# Side-chain swaps in a nanobody against Pontibacter phosphoribosylpyrophosphate synthetase

A surface that intersperses aliphatic and aromatic side chains with hydroxyls and charges poses a double problem: a binder must cover the nonpolar patches while compensating any polar groups it removes from water. The site examined here, on phosphoribosylpyrophosphate synthetase from Pontibacter, was of this kind.

Target sequence, possibly a single domain: MPSYSTLQEAIAALREQGFTHTFIIQNKQIFCPDREQTINPEQLTLLERHPIADPQLGQRELYGFRTHDGALALMTNTYAEYEPEVFENIFSRCVHHTTRRA

Starting nanobody: QVQLAESGGGLVQAGGSLRLSCAASGRTSSIYLMGWFRQAPGKERDFVAGILVIDDFTYYADSVKGRFTITRDNYKNTLYLQMDSLKPEDTAVYYCKGTAPRSGGRGSYDVWGQGTLVTVSS

A model of the two together, with the target as the first chain:
């Protein structure tokens, strides 16, 4: 399993693997700015989850998602630093409708 | 309140470069996203580039990838857009945007600058 020393290293690696879209959280929703679309969390598949102990940023996570139409997108857990309960509500919907890993 | 002020627009020949600046003032500590948008004559306002403030996670519209670079000065609350290899189709009014959460989980709000004109001549 690849392990990354910095968030930027992880982002670059996943971009190279085809995760060319980006998700951010805005108005309590996932938004993809490069497609100008609001994303339904229940239609996502979590393909990648990378915890990173970044020397400058501290603990971060990077997520690689696939949309129902096959696009690959990245999201970080940065919004949890601002509103942790809102982030958890959204993120749990990304993972609860898929089979939880044991 | 947050106020945004763009600068650095102007006239440039195709193939040239410009750097736009966006100075943020006021209660800037809650801004978690910043970005650049542009509006060409007769068109809708389009996304150009964005950055998550804390971790400098950047992302770009496909039309500008490899030519434009978004950066932020942590110390000065200033967002930059370095625009290289400019094309006539980059001609637009460029807007800076900041996004902050509303307290109590009530969503987010946006603040926009007034824009700066970039004209790229052939």
């Amino acid at each position: 399993m690849p392990s990354y020393s910095t968030l930027q290293e992880a982002i670059a690696a996943l971009r190279e693997q085809g995760f060319t879209h980006t998700f951010i959280i805005q108005n309590k929703q996932i938004f993809c700015p490069d497609r100008e679309q609001t994303i339904n969390p229940e239609q996502l598949t979590l393909l990648e989850r990378h915890p990173i102990a970044d020397p400058q940023l501290g603990q971060r996570e990077l997520y690689g998602f696939r949309t129902h139409d096959g696009a690959l997108a990245l999201m970080t857990n940065t919004y949890a630093e601002y509103e942790p309960e809102v982030f958890e509500n959204i993120f749990s919907r990304c993972v609860h409708h898929t089979t939880r890993r044991a | 309140q947050v106020q945004l002020a763009e600068s650095g627009g102007g006239l440039v020949q195709a193939g040239g470069s410009l750097r736009l600046s966006c100075a943020a003032s006021g209660r800037t500590s809650s801004i978690y996203l910043m970005g650049w948008f542009r509006q060409a004559p007769g068109k809708e306002r389009d996304f150009v580039a964005g950055i998550l403030v804390i971790d400098d996670f950047t992302y770009y519209a496909d039309s500008v990838k490899g030519r434009f670079t978004i950066t932020r000065d942590n110390y000065k609350n200033t967002l930059y857009l370095q625009m290289d290899s400019l094309k006539p189709e980059d001609t637009a009014v460029y807007y800076c945007k900041g996004t902050a959460p509303r307290s109590g989980g009530r969503g987010s709000y946006d603040v926009w600058g007034q824009g700066t004109l970039v004209t790229v001549s052939s």

All structures and binding effects were computed rather than measured. Numbering is sequential along each chain and follows no antibody scheme. Target residues are identified as such, and all others belong to the binder. Each candidate was made from, and compared with, the best design so far, called the template.

## Asp55→Gln and Phe57→Leu

Once Asp55→Gln and Phe57→Leu were introduced in CDR2, the second binding loop, the predicted interaction weakened sharply. Asp55 had hydrogen-bonded to target Thr76 and Thr78, while Phe57 lay against target Ile11, Arg15, Thr22, Leu74 and Thr76. The candidate could not be placed reliably, and neither swap could be blamed individually.

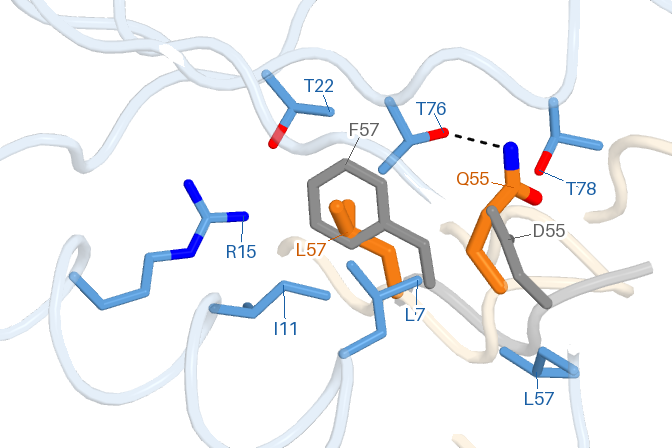
Asp55→Gln and Phe57→Leu near target Ile11, Thr76 and Thr78, with old side chains gray, new ones orange and target residues blue. Here and below, any dashes link polar atoms that lie close in one sampled model; only those that persist from model to model count as bonds in the text.

## Ser108→Val

The takeaway for Ser108→Val in CDR3 was that predicted binding improved. Serine had hydrogen-bonded with target Asn27, whereas valine rested against target Tyr79 and Tyr82, suggesting that these rings suited a nonpolar neighbor. Ser30 and Tyr32 gained backbone hydrogen bonds to target Tyr82, and Phe47 to target Glu36, while contacts with target Lys28, Glu81 and Glu83 were lost. This candidate became the template.

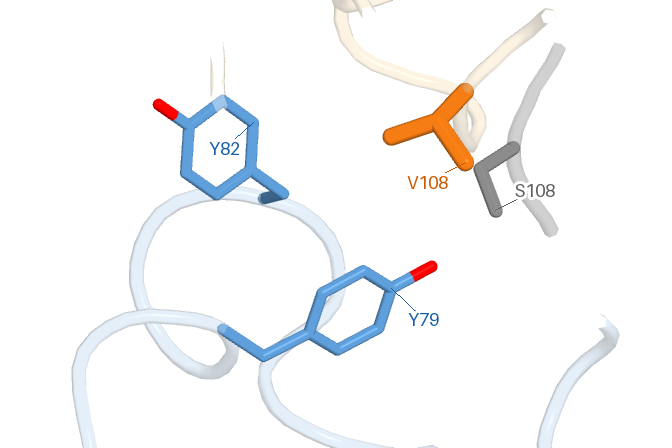
Ser108→Val beside target Tyr79 and Tyr82, with the old binder laid onto the new pose.

## Phe57→Trp and Pro101→Tyr

Under Phe57→Trp and Pro101→Tyr, modelled binding was far worse. Phe57 had occupied the patch around target Ile11 and Leu74, and Pro101 in CDR3 had met target Tyr82. Either larger ring may have been hard to accommodate, but no dependable pose emerged to show this.

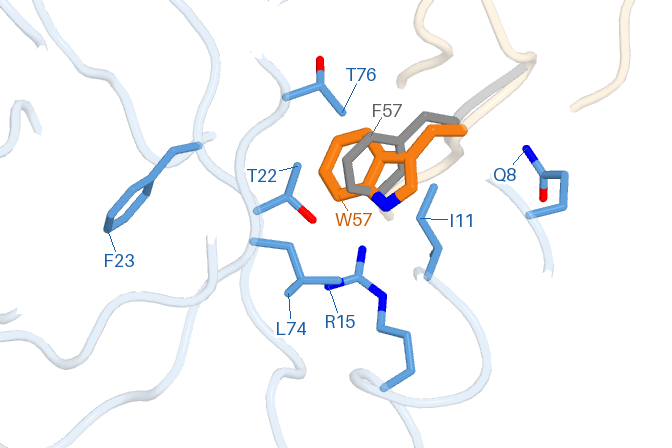
Phe57→Trp near target Ile11, Arg15 and Leu74, with the candidate laid onto the template's pose.

## Leu33→Gly and Ile54→Gln

Under Leu33→Gly and Ile54→Gln, predicted affinity went up. In CDR1, glycine gave up leucine's contact with target Ile24. In CDR2, isoleucine had only grazed target Leu57, Arg60, Glu81 and Tyr82, whereas Gln54 made a backbone hydrogen bond to target Arg60. A polar residue may suit these partly charged surroundings, although neither swap was tested alone. Both joined Val108 in the template.

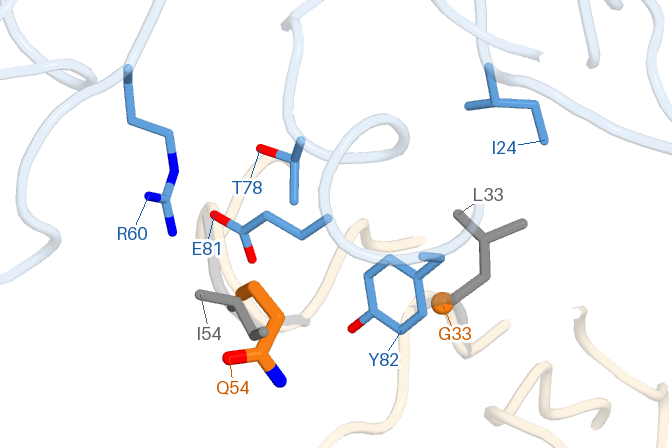
Leu33→Gly and Ile54→Gln with target Ile24, Arg60 and Tyr82.

## Tyr32→Leu

Once Tyr32→Leu was introduced in CDR1, the computed interaction weakened greatly. Tyrosine had hydrogen-bonded to the backbone of target Ile25 and leaned on target Tyr79 and Tyr82. Leucine, shorter and without a hydroxyl, reached only target Tyr82, which also lost its backbone hydrogen bonds with Ser30 and Ile31.

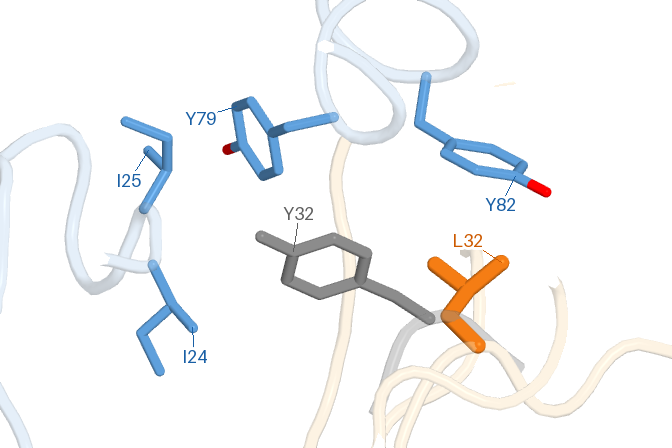
Tyr32→Leu among target Ile25, Tyr79 and Tyr82.

## Tyr32→Gln and Leu52→Glu

For Tyr32→Gln with Leu52→Glu, the takeaway was that predicted binding deteriorated severely. The swaps removed the ring adjoining target Tyr79 and Tyr82 and put a charge where CDR2 had touched the nonpolar target Ile24. Either could have been costly, and the candidate's placement remained uncertain.

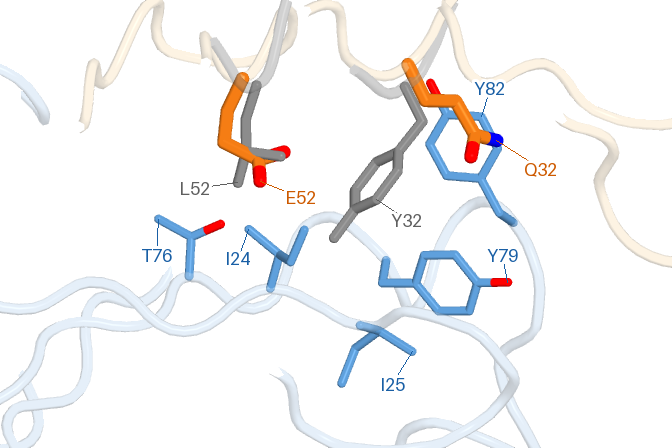
Tyr32→Gln and Leu52→Glu laid onto the template's pose, near target Ile24, Tyr79 and Tyr82.

## Ile31→Ser

Under Ile31→Ser in CDR1, binding was predicted to be far worse. The backbone hydrogen bond to target Tyr82 survived, and Gln54 gained a bond to the same residue. However, Val108 left target Tyr79 and Phe47 left target Asp34, so isoleucine may have supported the interface indirectly.

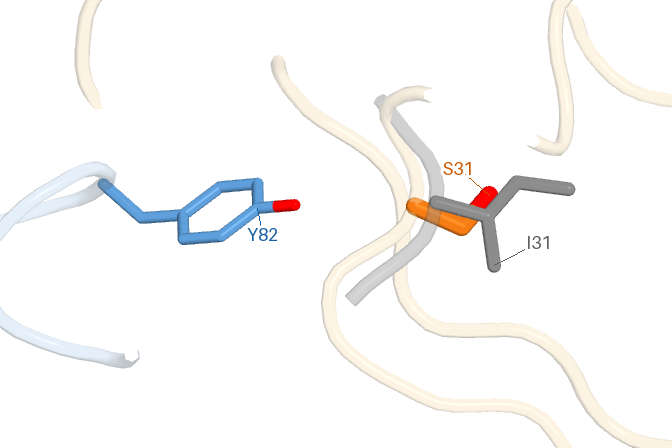
Ile31→Ser beside target Tyr82.

## Tyr59→Ile

Under Tyr59→Ile in CDR2, expected affinity went down. Tyrosine had spanned target Thr22, Ile24 and Pro33. Isoleucine missed target Ile24, and Tyr32 lost its hydrogen bond to target Ile25. The flat ring presumably fitted this patch better than a branched chain.

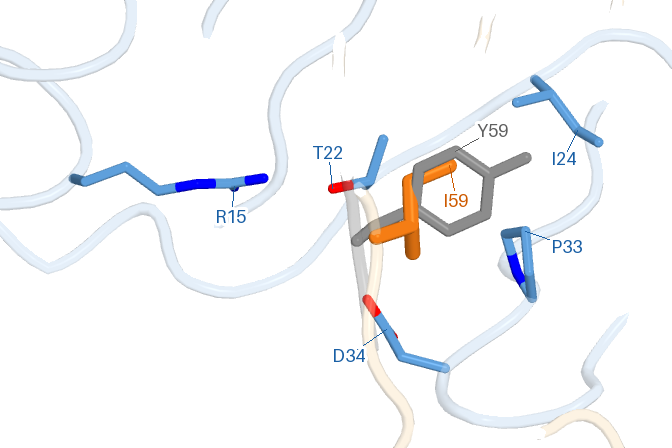
Tyr59→Ile against target Thr22, Ile24 and Pro33.

## Ile31→Thr and Tyr59→Phe

Once Ile31→Thr and Tyr59→Phe were introduced, the modelled interaction weakened. Phenylalanine preserved tyrosine's contacts, but position 31 lost its backbone hydrogen bond and merely brushed target Tyr82. Gln54 traded its bond to target Arg60 for contact with target Thr78. The cost of removing the tyrosine hydroxyl was not isolated.

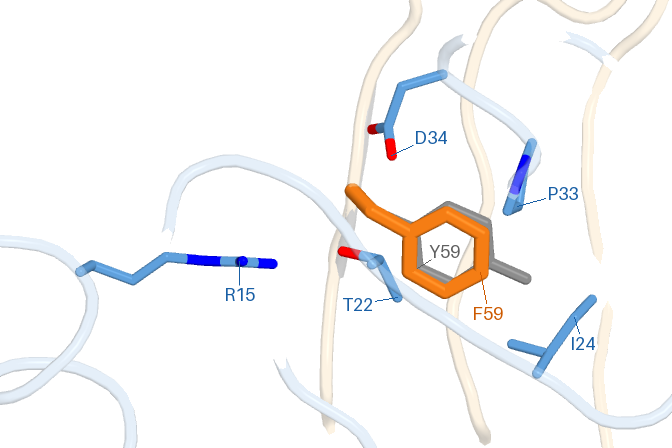
Tyr59→Phe against target Thr22, Ile24 and Pro33.

## Tyr59→Met

The result for Tyr59→Met was that predicted binding deteriorated sharply. Methionine still touched target Thr22, Ile24 and Pro33, while in the framework Asp46 gained contact with target Glu36 and Phe47 lost target Asp34. The meeting of like charges may have contributed, but the contacts did not fully explain so large a loss.

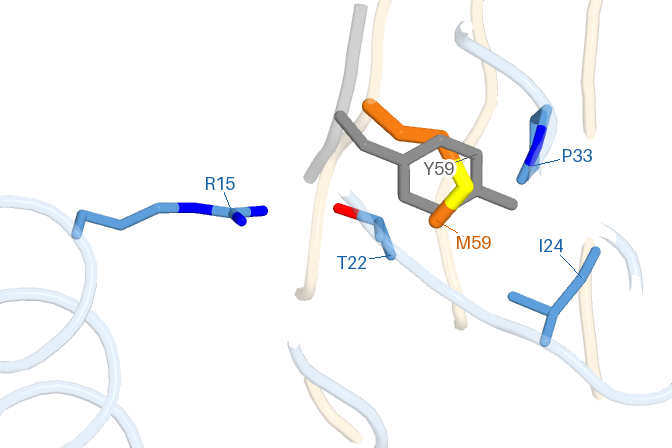
Tyr59→Met near target Arg15, Thr22, Ile24 and Pro33.

## Asp55→Ala and Phe57→Pro

Under Asp55→Ala and Phe57→Pro, computed binding was far worse. In this template, Asp55 formed a salt bridge with target Arg60 and hydrogen bonds to target Thr76 and Thr78, which alanine's methyl group could not supply. Proline removed the aromatic ring beside target Ile11 and may have distorted CDR2. No trustworthy complex was obtained.

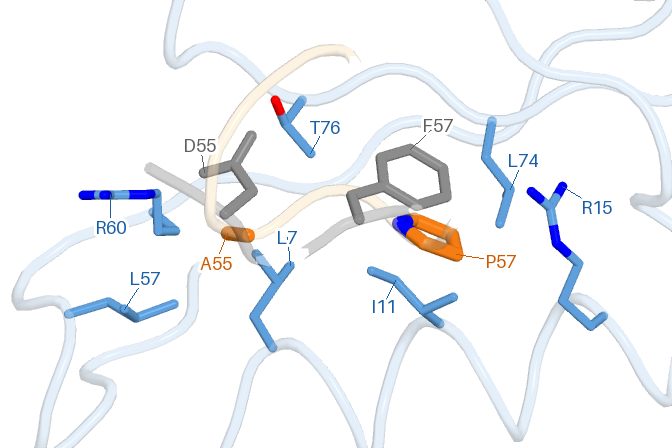
Asp55→Ala and Phe57→Pro laid onto the template's pose, near target Ile11, Arg60 and Thr76.

## Asp55→Ser

Under Asp55→Ser, predicted affinity fell steeply. Serine kept the contact with target Leu7 and the backbone hydrogen bond to target Gln8, but lost target Arg60, Thr76 and Thr78. Tyr32 and Phe47 also lost hydrogen bonds. This single swap suggested that the carboxylate's charge and reach mattered beyond simple polarity.

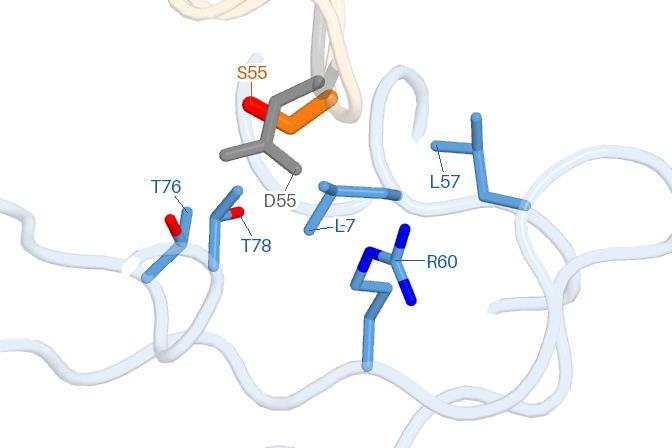
Asp55→Ser among target Leu7, Arg60, Thr76 and Thr78.

## Gly107→Met

Once Gly107→Met was introduced in CDR3, the predicted interaction weakened. Glycine had only skimmed target Tyr82 and Glu83, and methionine skimmed just the latter. These marginal contacts did not explain the result; the loop may have relied on glycine's flexibility.

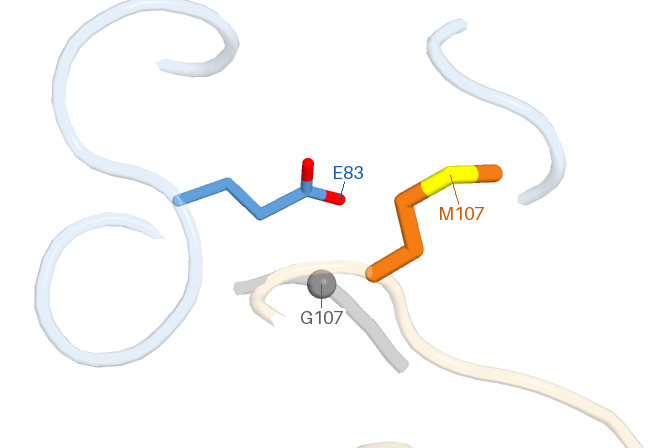
Gly107→Met beside target Glu83.

## Pro101→Val

The takeaway for Pro101→Val was that modelled binding deteriorated greatly. Valine still met target Tyr82, but backbone hydrogen bonds from Ser30 and Ile31 to that residue disappeared, as did the bond from Gln54 to target Arg60. Proline's rigidity may have helped position the neighboring loops.

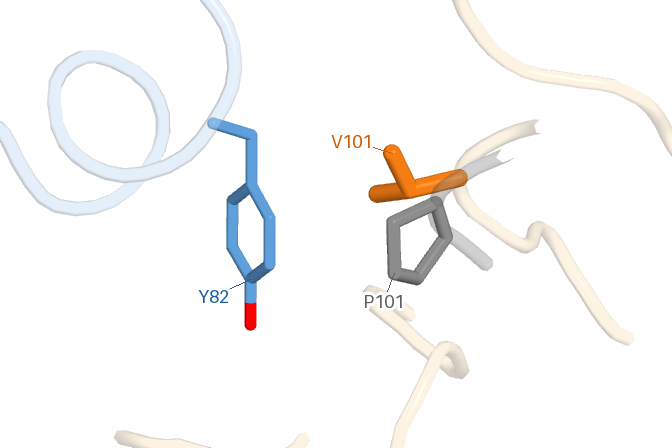
Pro101→Val against target Tyr82.

## Pro101→Glu

Under Pro101→Glu, predicted binding was far worse. Contact with target Tyr82 again persisted, yet Ser30, Ile31 and Tyr32 lost hydrogen bonds, and new ones from Gln54 to target Arg60 and Tyr82 did not compensate. Similar losses with nonpolar and charged replacements pointed to a conformational role for proline.

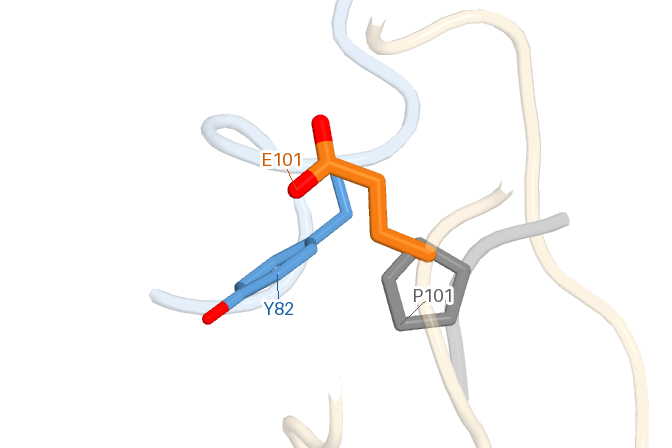
Pro101→Glu against target Tyr82.

## Ser30→Glu

Under Ser30→Glu in CDR1, computed affinity held roughly steady. Both residues made a backbone hydrogen bond to target Tyr82, which apparently did not require serine's side chain. The template kept Ser30.

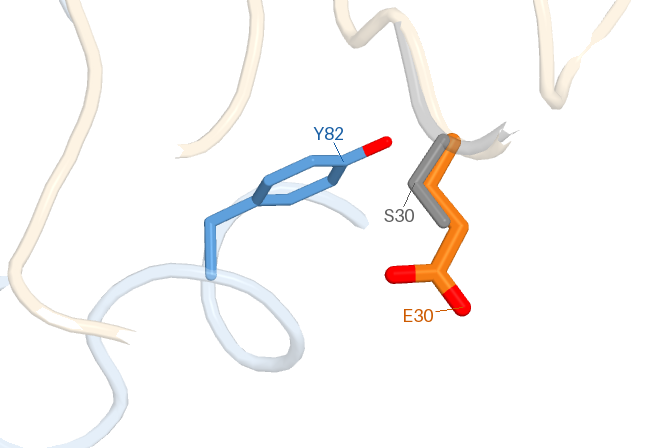
Ser30→Glu beside target Tyr82.

## Gln54→Glu and Tyr59→Phe

Once Gln54→Glu and Tyr59→Phe were introduced, the predicted interaction weakened severely. Glu54 lacked the backbone hydrogen bond to target Arg60 and scarcely reached target Leu57. The pose shifted, and Phe57 lost target Leu74. Phe59 kept tyrosine's contacts, which cast suspicion on the new charge without isolating it.

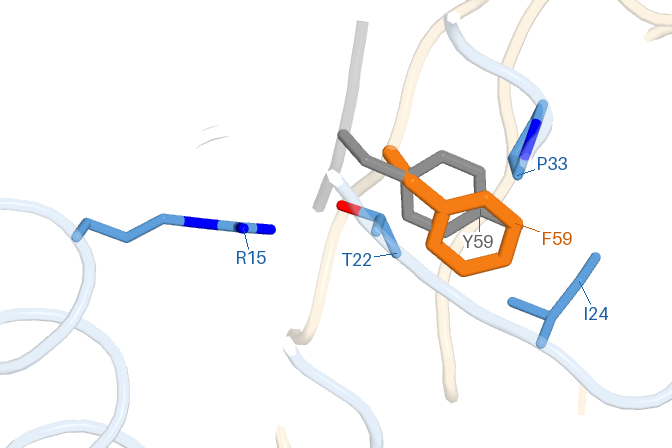
Tyr59→Phe near target Arg15, Thr22, Ile24 and Pro33.

## Ser30→Trp and Tyr59→Thr

For Ser30→Trp with Tyr59→Thr, the finding was that expected binding deteriorated sharply. Tryptophan lost the bond to target Tyr82 and found no stable partner, while threonine touched target Asp34 instead of target Thr22, Ile24 and Pro33. Gln54 also lost its bond to target Arg60. Either swap could have been responsible.

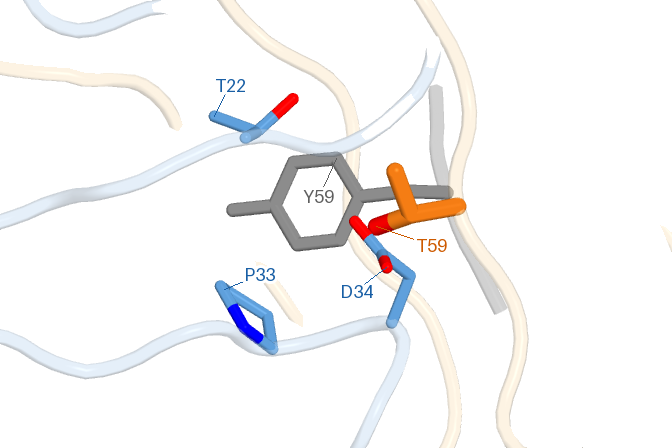
Tyr59→Thr near target Thr22, Pro33 and Asp34, with the old binder laid onto the new pose.

## Tyr32→Ile and Asp55→Tyr

Under Tyr32→Ile and Asp55→Tyr, modelled binding was far worse. Ile32 retained only a glancing contact with target Tyr82. Tyr55 hydrogen-bonded to target Thr76 but could not replace the salt bridge with target Arg60, and Ser30, Ile31 and Gln54 lost their backbone hydrogen bonds. The result agreed with the earlier single swaps at both positions.

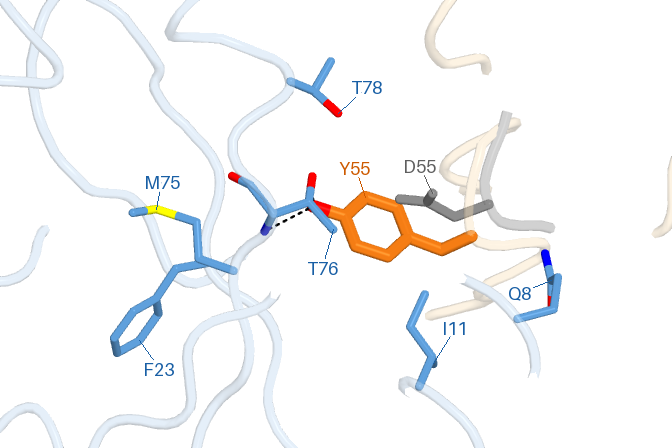
Asp55→Tyr near target Gln8, Thr76 and Thr78, with the old binder laid onto the new pose.

## The final design and what the predictions favored

The best design carried Leu33→Gly, Ile54→Gln and Ser108→Val. It was predicted to bind far better than the starting nanobody, and its interface was modelled with confidence.

Final sequence: QVQLAESGGGLVQAGGSLRLSCAASGRTSSIYGMGWFRQAPGKERDFVAGILVQDDFTYYADSVKGRFTITRDNYKNTLYLQMDSLKPEDTAVYYCKGTAPRSGGRGVYDVWGQGTLVTVSS

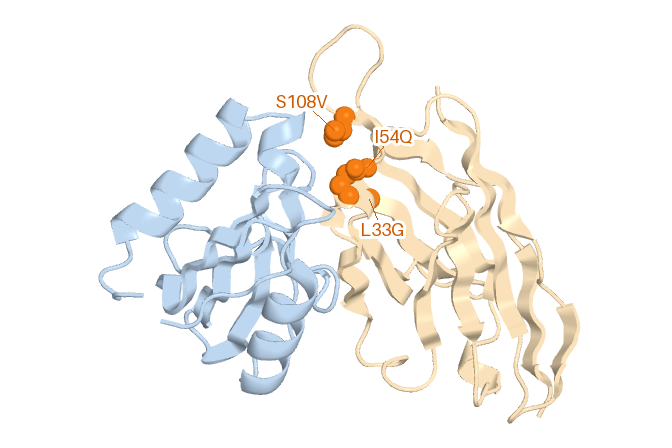
The final complex, with the target pale blue, the binder pale orange and side chains that differ from the start as orange spheres.

In CDR2, the predictions favored aspartate at position 55, pairing with target Arg60, Thr76 and Thr78, and tyrosine at 59, covering target Thr22, Ile24 and Pro33. Phe57 covered the patch around target Ile11 and Leu74, and Leu52 met target Ile24, although neither was varied alone. Neutral, polar Gln54 and small Gly33 were favored as a pair.

Around target Tyr79 and Tyr82, the preferred residues were tyrosine at 32, which also bonded to the target backbone, isoleucine at 31, rigid proline at 101 and compact, nonpolar valine at 108. Glycine was preferred to methionine at 107, while position 30 tolerated glutamate.

The predictions argued against removing the carboxylate at 55, replacing the tyrosines at 32 or 59 with nonaromatic residues, or exchanging Ile31 or Pro101. Several unfavorable swaps kept their own contacts while others disappeared, so a swap is best judged across the whole interface.